# Designing a minibinder against UPF0235 protein BN140_2307

The target is UPF0235 protein BN140_2307 from Methanomicrobiales.

Target sequence: MESYADAVTETGSGVTILLDVTAGARRTSFPAGYNEWRKSIRCQVAAPAVDGKANRAIIDLIAETFGVSRADVSIISGHTSTSKTVAISGLSKPEILKLLSASGA

Starting minibinder: SNKIYYTVDEAIALFKKLVKAGEPVDIAIEDDNGKLYVSEDKKGNYYVGISGKLSEKKFKKAVKTAKKLAKKFEKILGKEVTLDIDDDDIDQ

Structure prediction before any mutation:
Amino acid sequence: MESYADAVTETGSGVTILLDVTAGARRTSFPAGYNEWRKSIRCQVAAPAVDGKANRAIIDLIAETFGVSRADVSIISGHTSTSKTVAISGLSKPEILKLLSASGA
Amino acid sequence: SNKIYYTVDEAIALFKKLVKAGEPVDIAIEDDNGKLYVSEDKKGNYYVGISGKLSEKKFKKAVKTAKKLAKKFEKILGKEVTLDIDDDDIDQ
């Protein structure tokens, strides 16, 4: 099983994913590695960490990576922190892990 | 399933409790017209915003709710709360 499994939790309507976010990165990349200490998936966005821009870029990136509508993705914790929890509706944990494996992580 | 979100009324009560206790604020809020949040950054600035993307119709209603919440939170805090709302919150 991929190391990512500990960052992904099933919910009644989908999953939550724990992210370790770098804003203002040279390029956008997700998944961008795994933080074993925090049990979180690294995520890099080029958008700066100002005025919610990074959060909006994260929502777009996560929706694109998992092939879901942007309306199915929300940040539920860590809105002003590099440690963020994202909720994704409509996918199971196995589906998420399969897509993380396929996306080059 | 586990409850991830607080109602508007629950969020106001929790906000008061956290502020009085001097504890960090980071609350996910679910309303009929969208998912909102209130959060405190490391510098002690407070934000109310939209946690996901919404249809244009729901966005307009969610903005009204966010503005009302921000005013209530400002009254509790005695200082400014910034609205984190952008046209990018609209799902095309």

All structures and binding outcomes here are computed predictions, not laboratory measurements.

## Variant 1

Binder I4 rests against target I76, binder D26 hydrogen-bonds to target S77, G78 and H79, and binder D91 to target S69. How does the combination I4V, D26A and D91T fare?

Result: It underperforms in silico, with no reliable binding pose, so the starting design remains the incumbent. Losing D26's hydrogen bonds is a plausible cause, but the three changes cannot be separated.

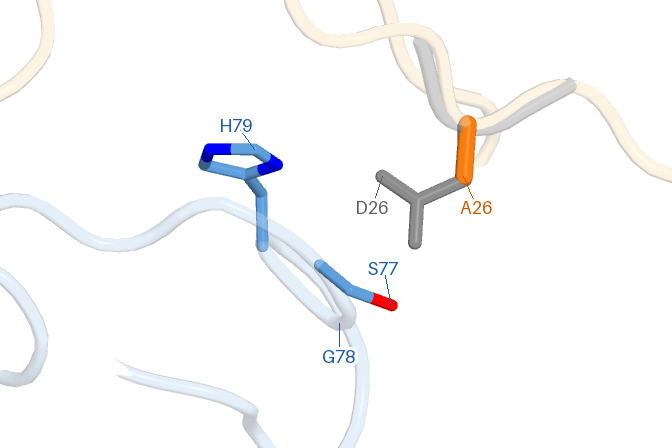
D26A overlaid on the earlier pose near target S77, G78 and H79, with the old side chain gray, the new one orange and target residues blue. Dashes in these pictures mark polar contacts in a single prediction; only those that persist from model to model count as bonds in the text.

## Variant 2

S39, in the binder's second strand, hydrogen-bonds to target T80. What does S39A do?

Result: Predicted binding is stronger, and this becomes the incumbent. Alanine only grazes target H79 and T80. The hydrogen bond was evidently dispensable, and a small nonpolar group may sit more comfortably against this loop.

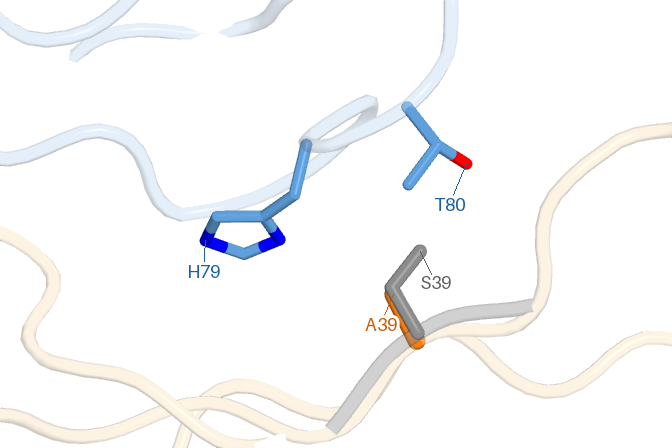
S39A beside target H79 and T80.

## Variant 3

Binder loop residue S51 makes a backbone-to-backbone hydrogen bond with target strand residue I75. What follows from S51A?

Result: Predicted binding is about the same, and the incumbent stays. Alanine keeps the bond, which needs no side-chain hydroxyl.

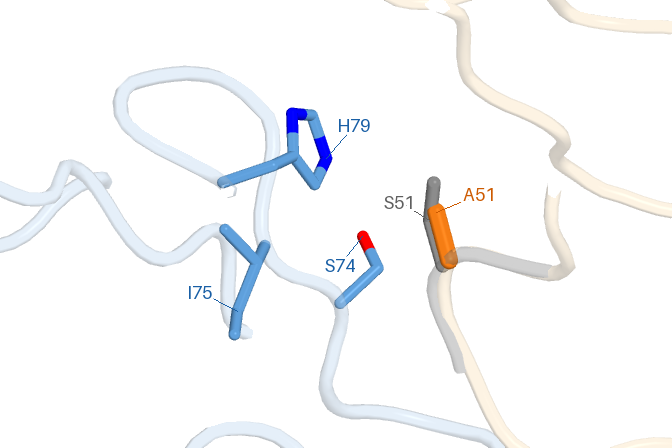
S51A with target S74, I75 and H79.

## Variant 4

Binder loop residue G52 lightly brushes target I59, V73 and S74. How does G52Y compare?

Result: It is far inferior by the score, lacks a dependable pose and is dropped. A bulky, rigid ring probably does not fit where this loop meets the target.

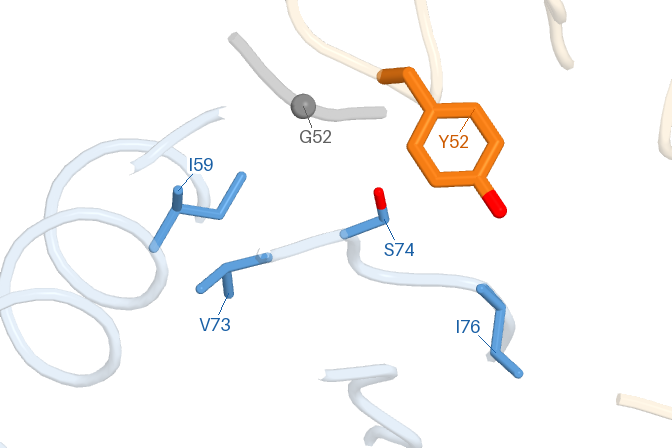
G52Y among target I59, V73, S74 and I76.

## Variant 5

Binder S51 bonds through its backbone to target I75, while binder K53 lies against target I59 and R70 and forms a salt bridge with D60. What happens with S51H and K53L?

Result: The predicted loss is large, the pose becomes uncertain, and the incumbent stays. Leucine would relieve the like-charge pairing with target R70 but cannot form the salt bridge, and histidine may crowd the backbone bond. Either could be responsible.

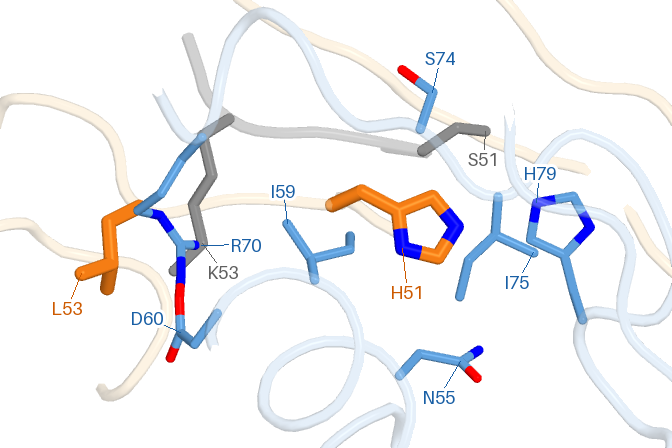
S51H and K53L near target I59, D60, R70, I75 and H79.

## Variant 6

D26, in the binder's first strand, touches target S77 and hydrogen-bonds to G78 and H79. Binder K53 pairs with target D60. What is the effect of D26E with K53Y?

Result: The variant underperforms in silico and is set aside. Glutamate still bonds to target G78 and H79. Tyrosine contacts target R56, I59 and R70, with a hydrogen bond to D60 replacing the salt bridge.

Elsewhere, binder I4 and D88 gain contacts, but binder Y5 loses its bond to target S74, Y47 its contact with T80, and D84 its backbone bond to R56. The larger side chains may shift the whole interface.

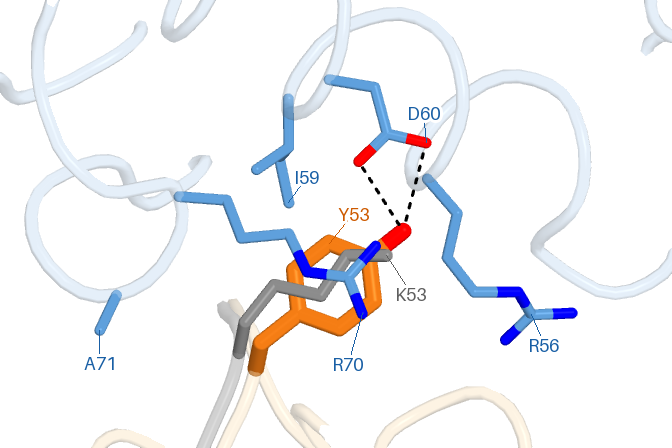
K53Y with target R56, I59, D60, R70 and A71.

## Variant 7

Y37, in the binder's second strand, leans against target H79. How does Y37K perform?

Result: It is predicted to destabilize the complex severely, leaving no trustworthy pose, and the incumbent stays. The histidine probably favors a broad aromatic surface that a flexible, charged lysine cannot supply.

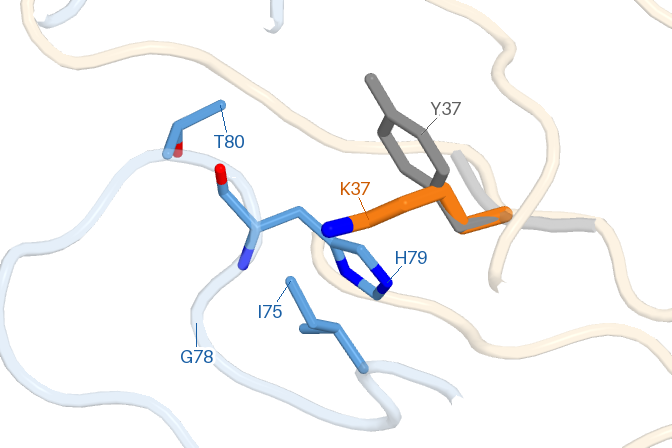
Y37K overlaid on the earlier pose near target I75, G78, H79 and T80.

## Variant 8

Binder D26 hydrogen-bonds to target G78 and H79, and binder loop residue D89 forms a salt bridge with target R56. What comes of D26T with D89A?

Result: Predicted binding is weaker, with no settled pose, so neither change is kept. Two carboxylates with target partners disappear together, and either loss could matter.

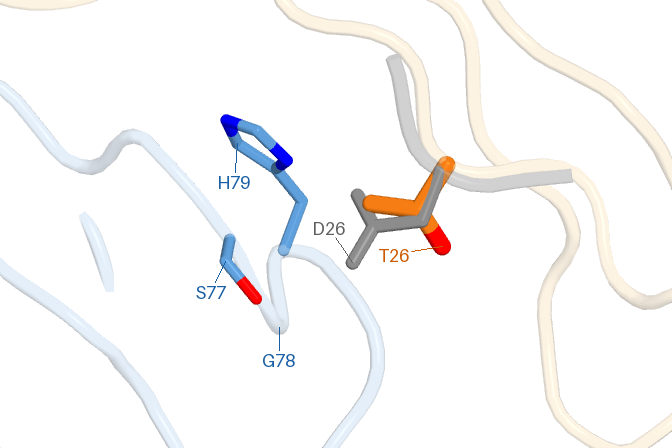
D26T overlaid on the earlier pose beside target S77, G78 and H79.

## Variant 9

Binder L18, in the first helix, and loop residue I90 have no lasting target contacts, while S51 bonds to target I75. How do L18Y, S51A and I90L fare together?

Result: The variant is inferior by the score, and the incumbent stays. Binder A51 keeps the backbone bond, Y18 and L90 still lack steady contacts, and D88 now touches target R56. These contacts do not explain the loss. Since S51A alone was neutral, suspicion falls on the other two changes.

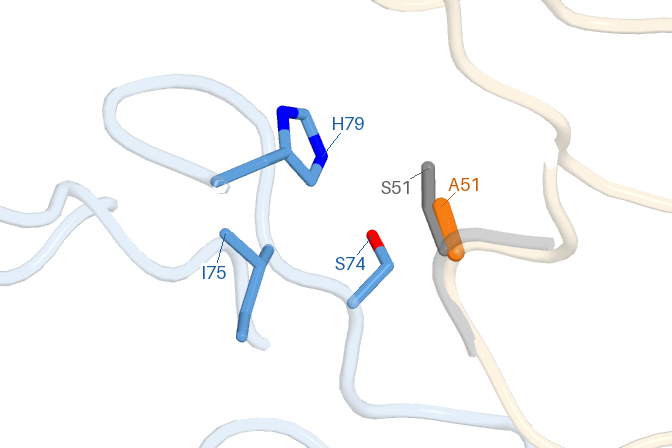
S51A near target S74, I75 and H79.

## Variant 10

Binder loop residue D84 holds target R56 through a salt bridge and a backbone hydrogen bond, and binder S51 bonds to target I75. What does S51A with D84N do?

Result: The pair outperforms in silico and joins the incumbent. Both backbone bonds survive. Binder N84 gives up the salt bridge but touches target D51, while binder K53 and D89 gain contact with target R56. With S51A neutral alone, D84N is the likelier contributor, perhaps because a neutral amide is more welcome beside the target's aspartate.

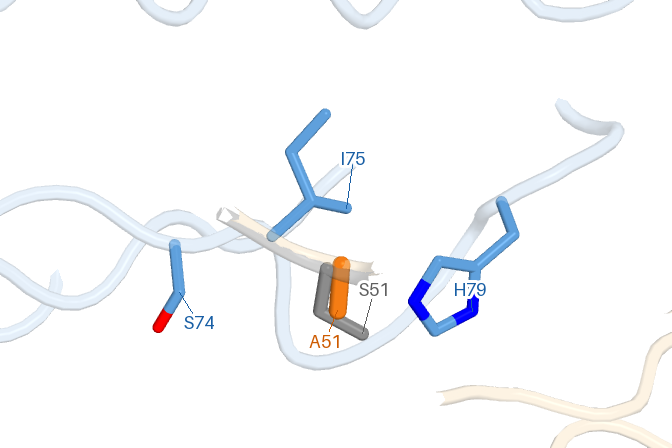
S51A alongside target S74, I75 and H79.

## Variant 11

Binder loop residue Y5 hydrogen-bonds to target S74 and rests on I76, while K35, in the binder's second strand, just grazes S74. What happens with Y5E and K35E?

Result: Predicted binding is much weaker, no clear pose emerges, and both are discarded. Removing the ring and placing two negative charges by an uncharged, partly hydrophobic strand probably costs too much, though each change's share is unknown.

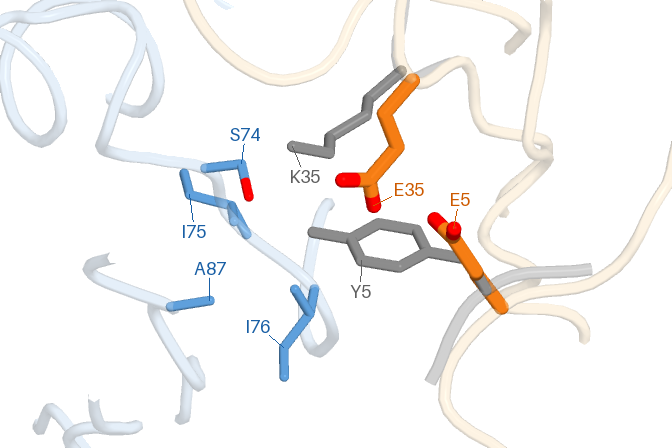
Y5E and K35E overlaid on the earlier pose near target S74, I75, I76 and A87.

## Variant 12

I4, in the binder's N-terminal loop, contacts target I76. How does I4L compare?

Result: This is a predicted gain and is carried forward. Leucine keeps target I76 and also reaches T11. Branching farther from the backbone seems to let the same hydrophobic bulk cover more of this surface.

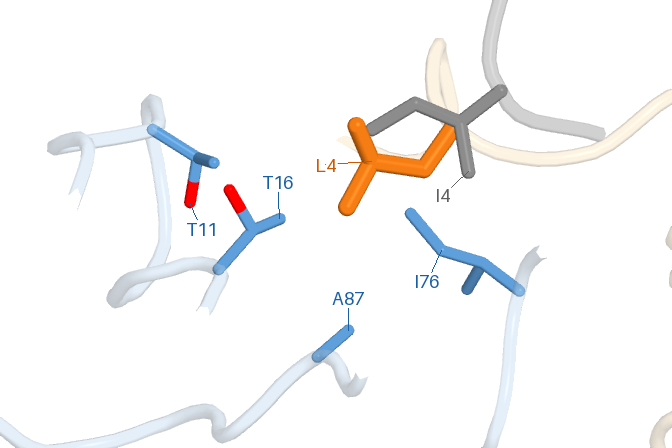
I4L with target T11, T16, I76 and A87.

## Variant 13

Binder loop residue E23 has no steady target contact, and binder D91 now lies against target R70 in a salt bridge. What follows from E23I with D91F?

Result: The pair is predicted to stabilize the complex, giving a new incumbent. Binder I23 still has no regular partner, while F91 settles against target R70 and A71. A ring can cover the nonpolar parts of both, which may outweigh the lost salt bridge, but E23I could also contribute.

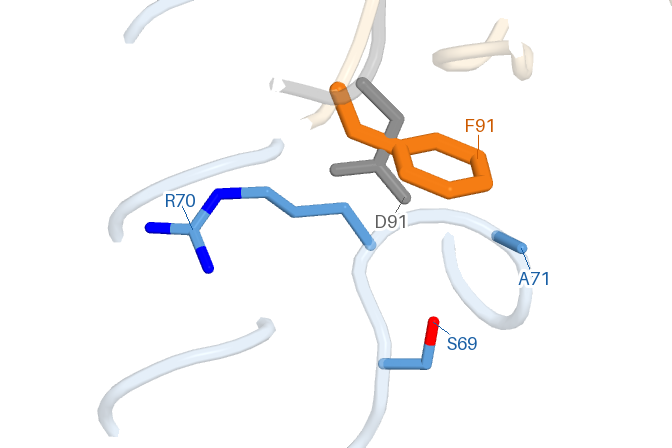
D91F beside target S69, R70 and A71.

## Variant 14

Binder E30, in the first strand, makes no lasting target contact. Binder K35 skims target S74, and binder G52 skims I59, V73 and S74. How do E30K, K35V and G52Q perform?

Result: They are superior by the score, and all three are kept. Binder V35 and Q52 both fit against target S74, and Q52 hydrogen-bonds to the backbone of target A71. Binder K30 has no steady contact. Slender, flexible glutamine may find room where tyrosine apparently could not, though no single change can be credited.

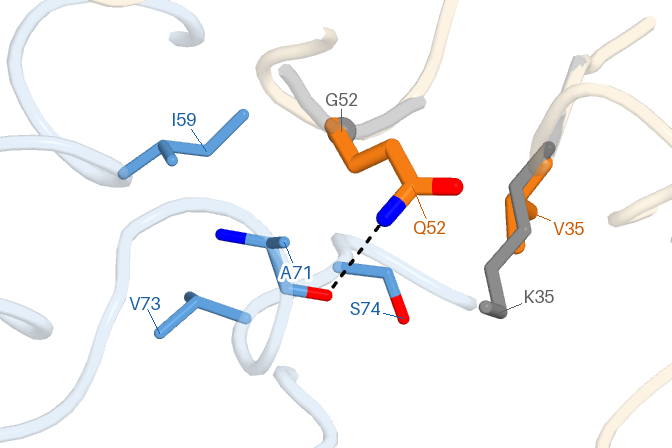
G52Q and K35V near target I59, A71, V73 and S74.

## Variant 15

Binder D26 hydrogen-bonds to target G78 and H79, and binder A39 now nestles against H79. What is the effect of D26L with A39L?

Result: The variant underperforms badly in silico, has no convincing pose and is dropped. Leucine cannot reproduce the aspartate's side-chain hydrogen bonds, and it may be too large for position 39.

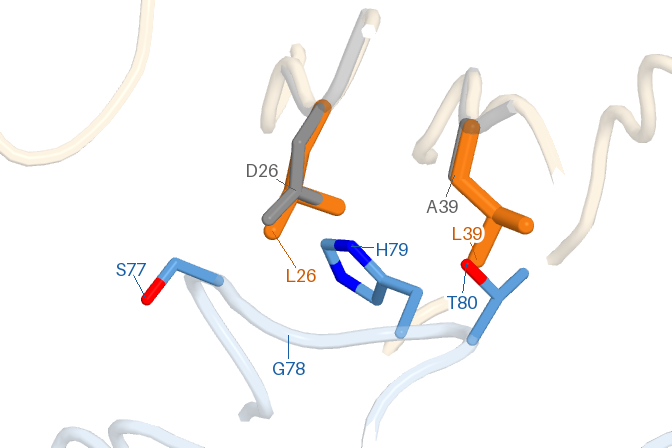
D26L and A39L overlaid on the earlier pose near target S77, G78, H79 and T80.

## Variant 16

Binder A51 makes the backbone bond with target I75. What does the reversion A51S do?

Result: Predicted binding is essentially unchanged, so alanine stays. Serine keeps that bond and adds hydrogen bonds to target H79 and the I75 backbone. These may merely replace bonds to water.

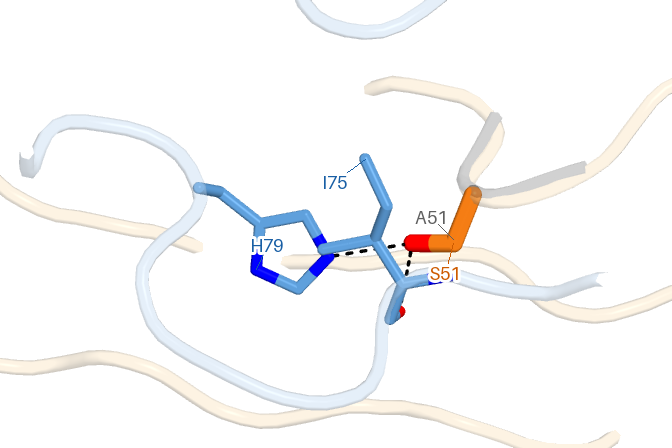
A51S with target I75 and H79.

## What the target wants from a binder

The best design is variant 14, which far outperforms the starting design in silico and has a confidently predicted interface.

Final sequence: SNKLYYTVDEAIALFKKLVKAGIPVDIAIKDDNGVLYVAEDKKGNYYVGIAQKLSEKKFKKAVKTAKKLAKKFEKILGKEVTLNIDDDDIFQ

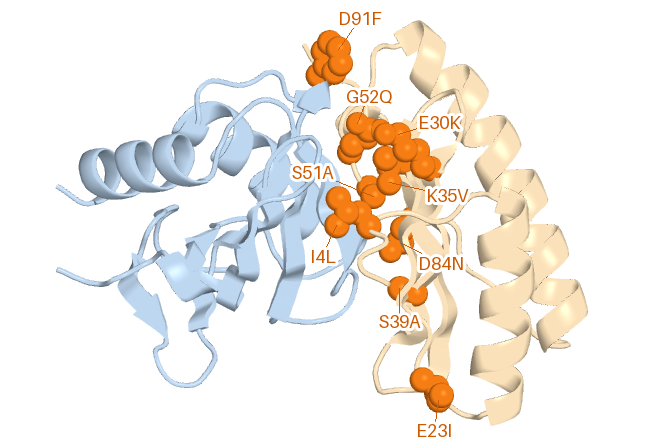
The final complex, with the target pale blue, the binder pale orange and side chains that differ from the start shown as orange spheres.

Along the target strand carrying S74 and I76, the predictions favor hydrophobic cover from binder L4, Y5, A28 and V35, with Y5 also supplying a hydrogen bond. Binder position 51 bonds to target I75 through its backbone, and alanine or serine serves equally. Position 52 accommodates a flexible glutamine.

At the target loop around H79, they favor aromatic Y37 and small A39 on the binder, while binder E40 and D41 hold target T80. Binder D26 appears worth keeping: every variant replacing it lost ground, although each carried other changes.

On the target's helices, the favored design retains salt bridges from binder K53 to target D60 and from binder D89 to target R56. It places neutral N84 near target D51 and aromatic F91 against target R70 and A71.

The clearest changes to avoid are lysine at binder position 37 and tyrosine at 52. Evidence from combined changes also counts against bulk at 39 or 51, replacing K53, and glutamates at 5 and 35. Polar contacts need judging individually, since several predicted gains came with a hydrogen bond or salt bridge removed.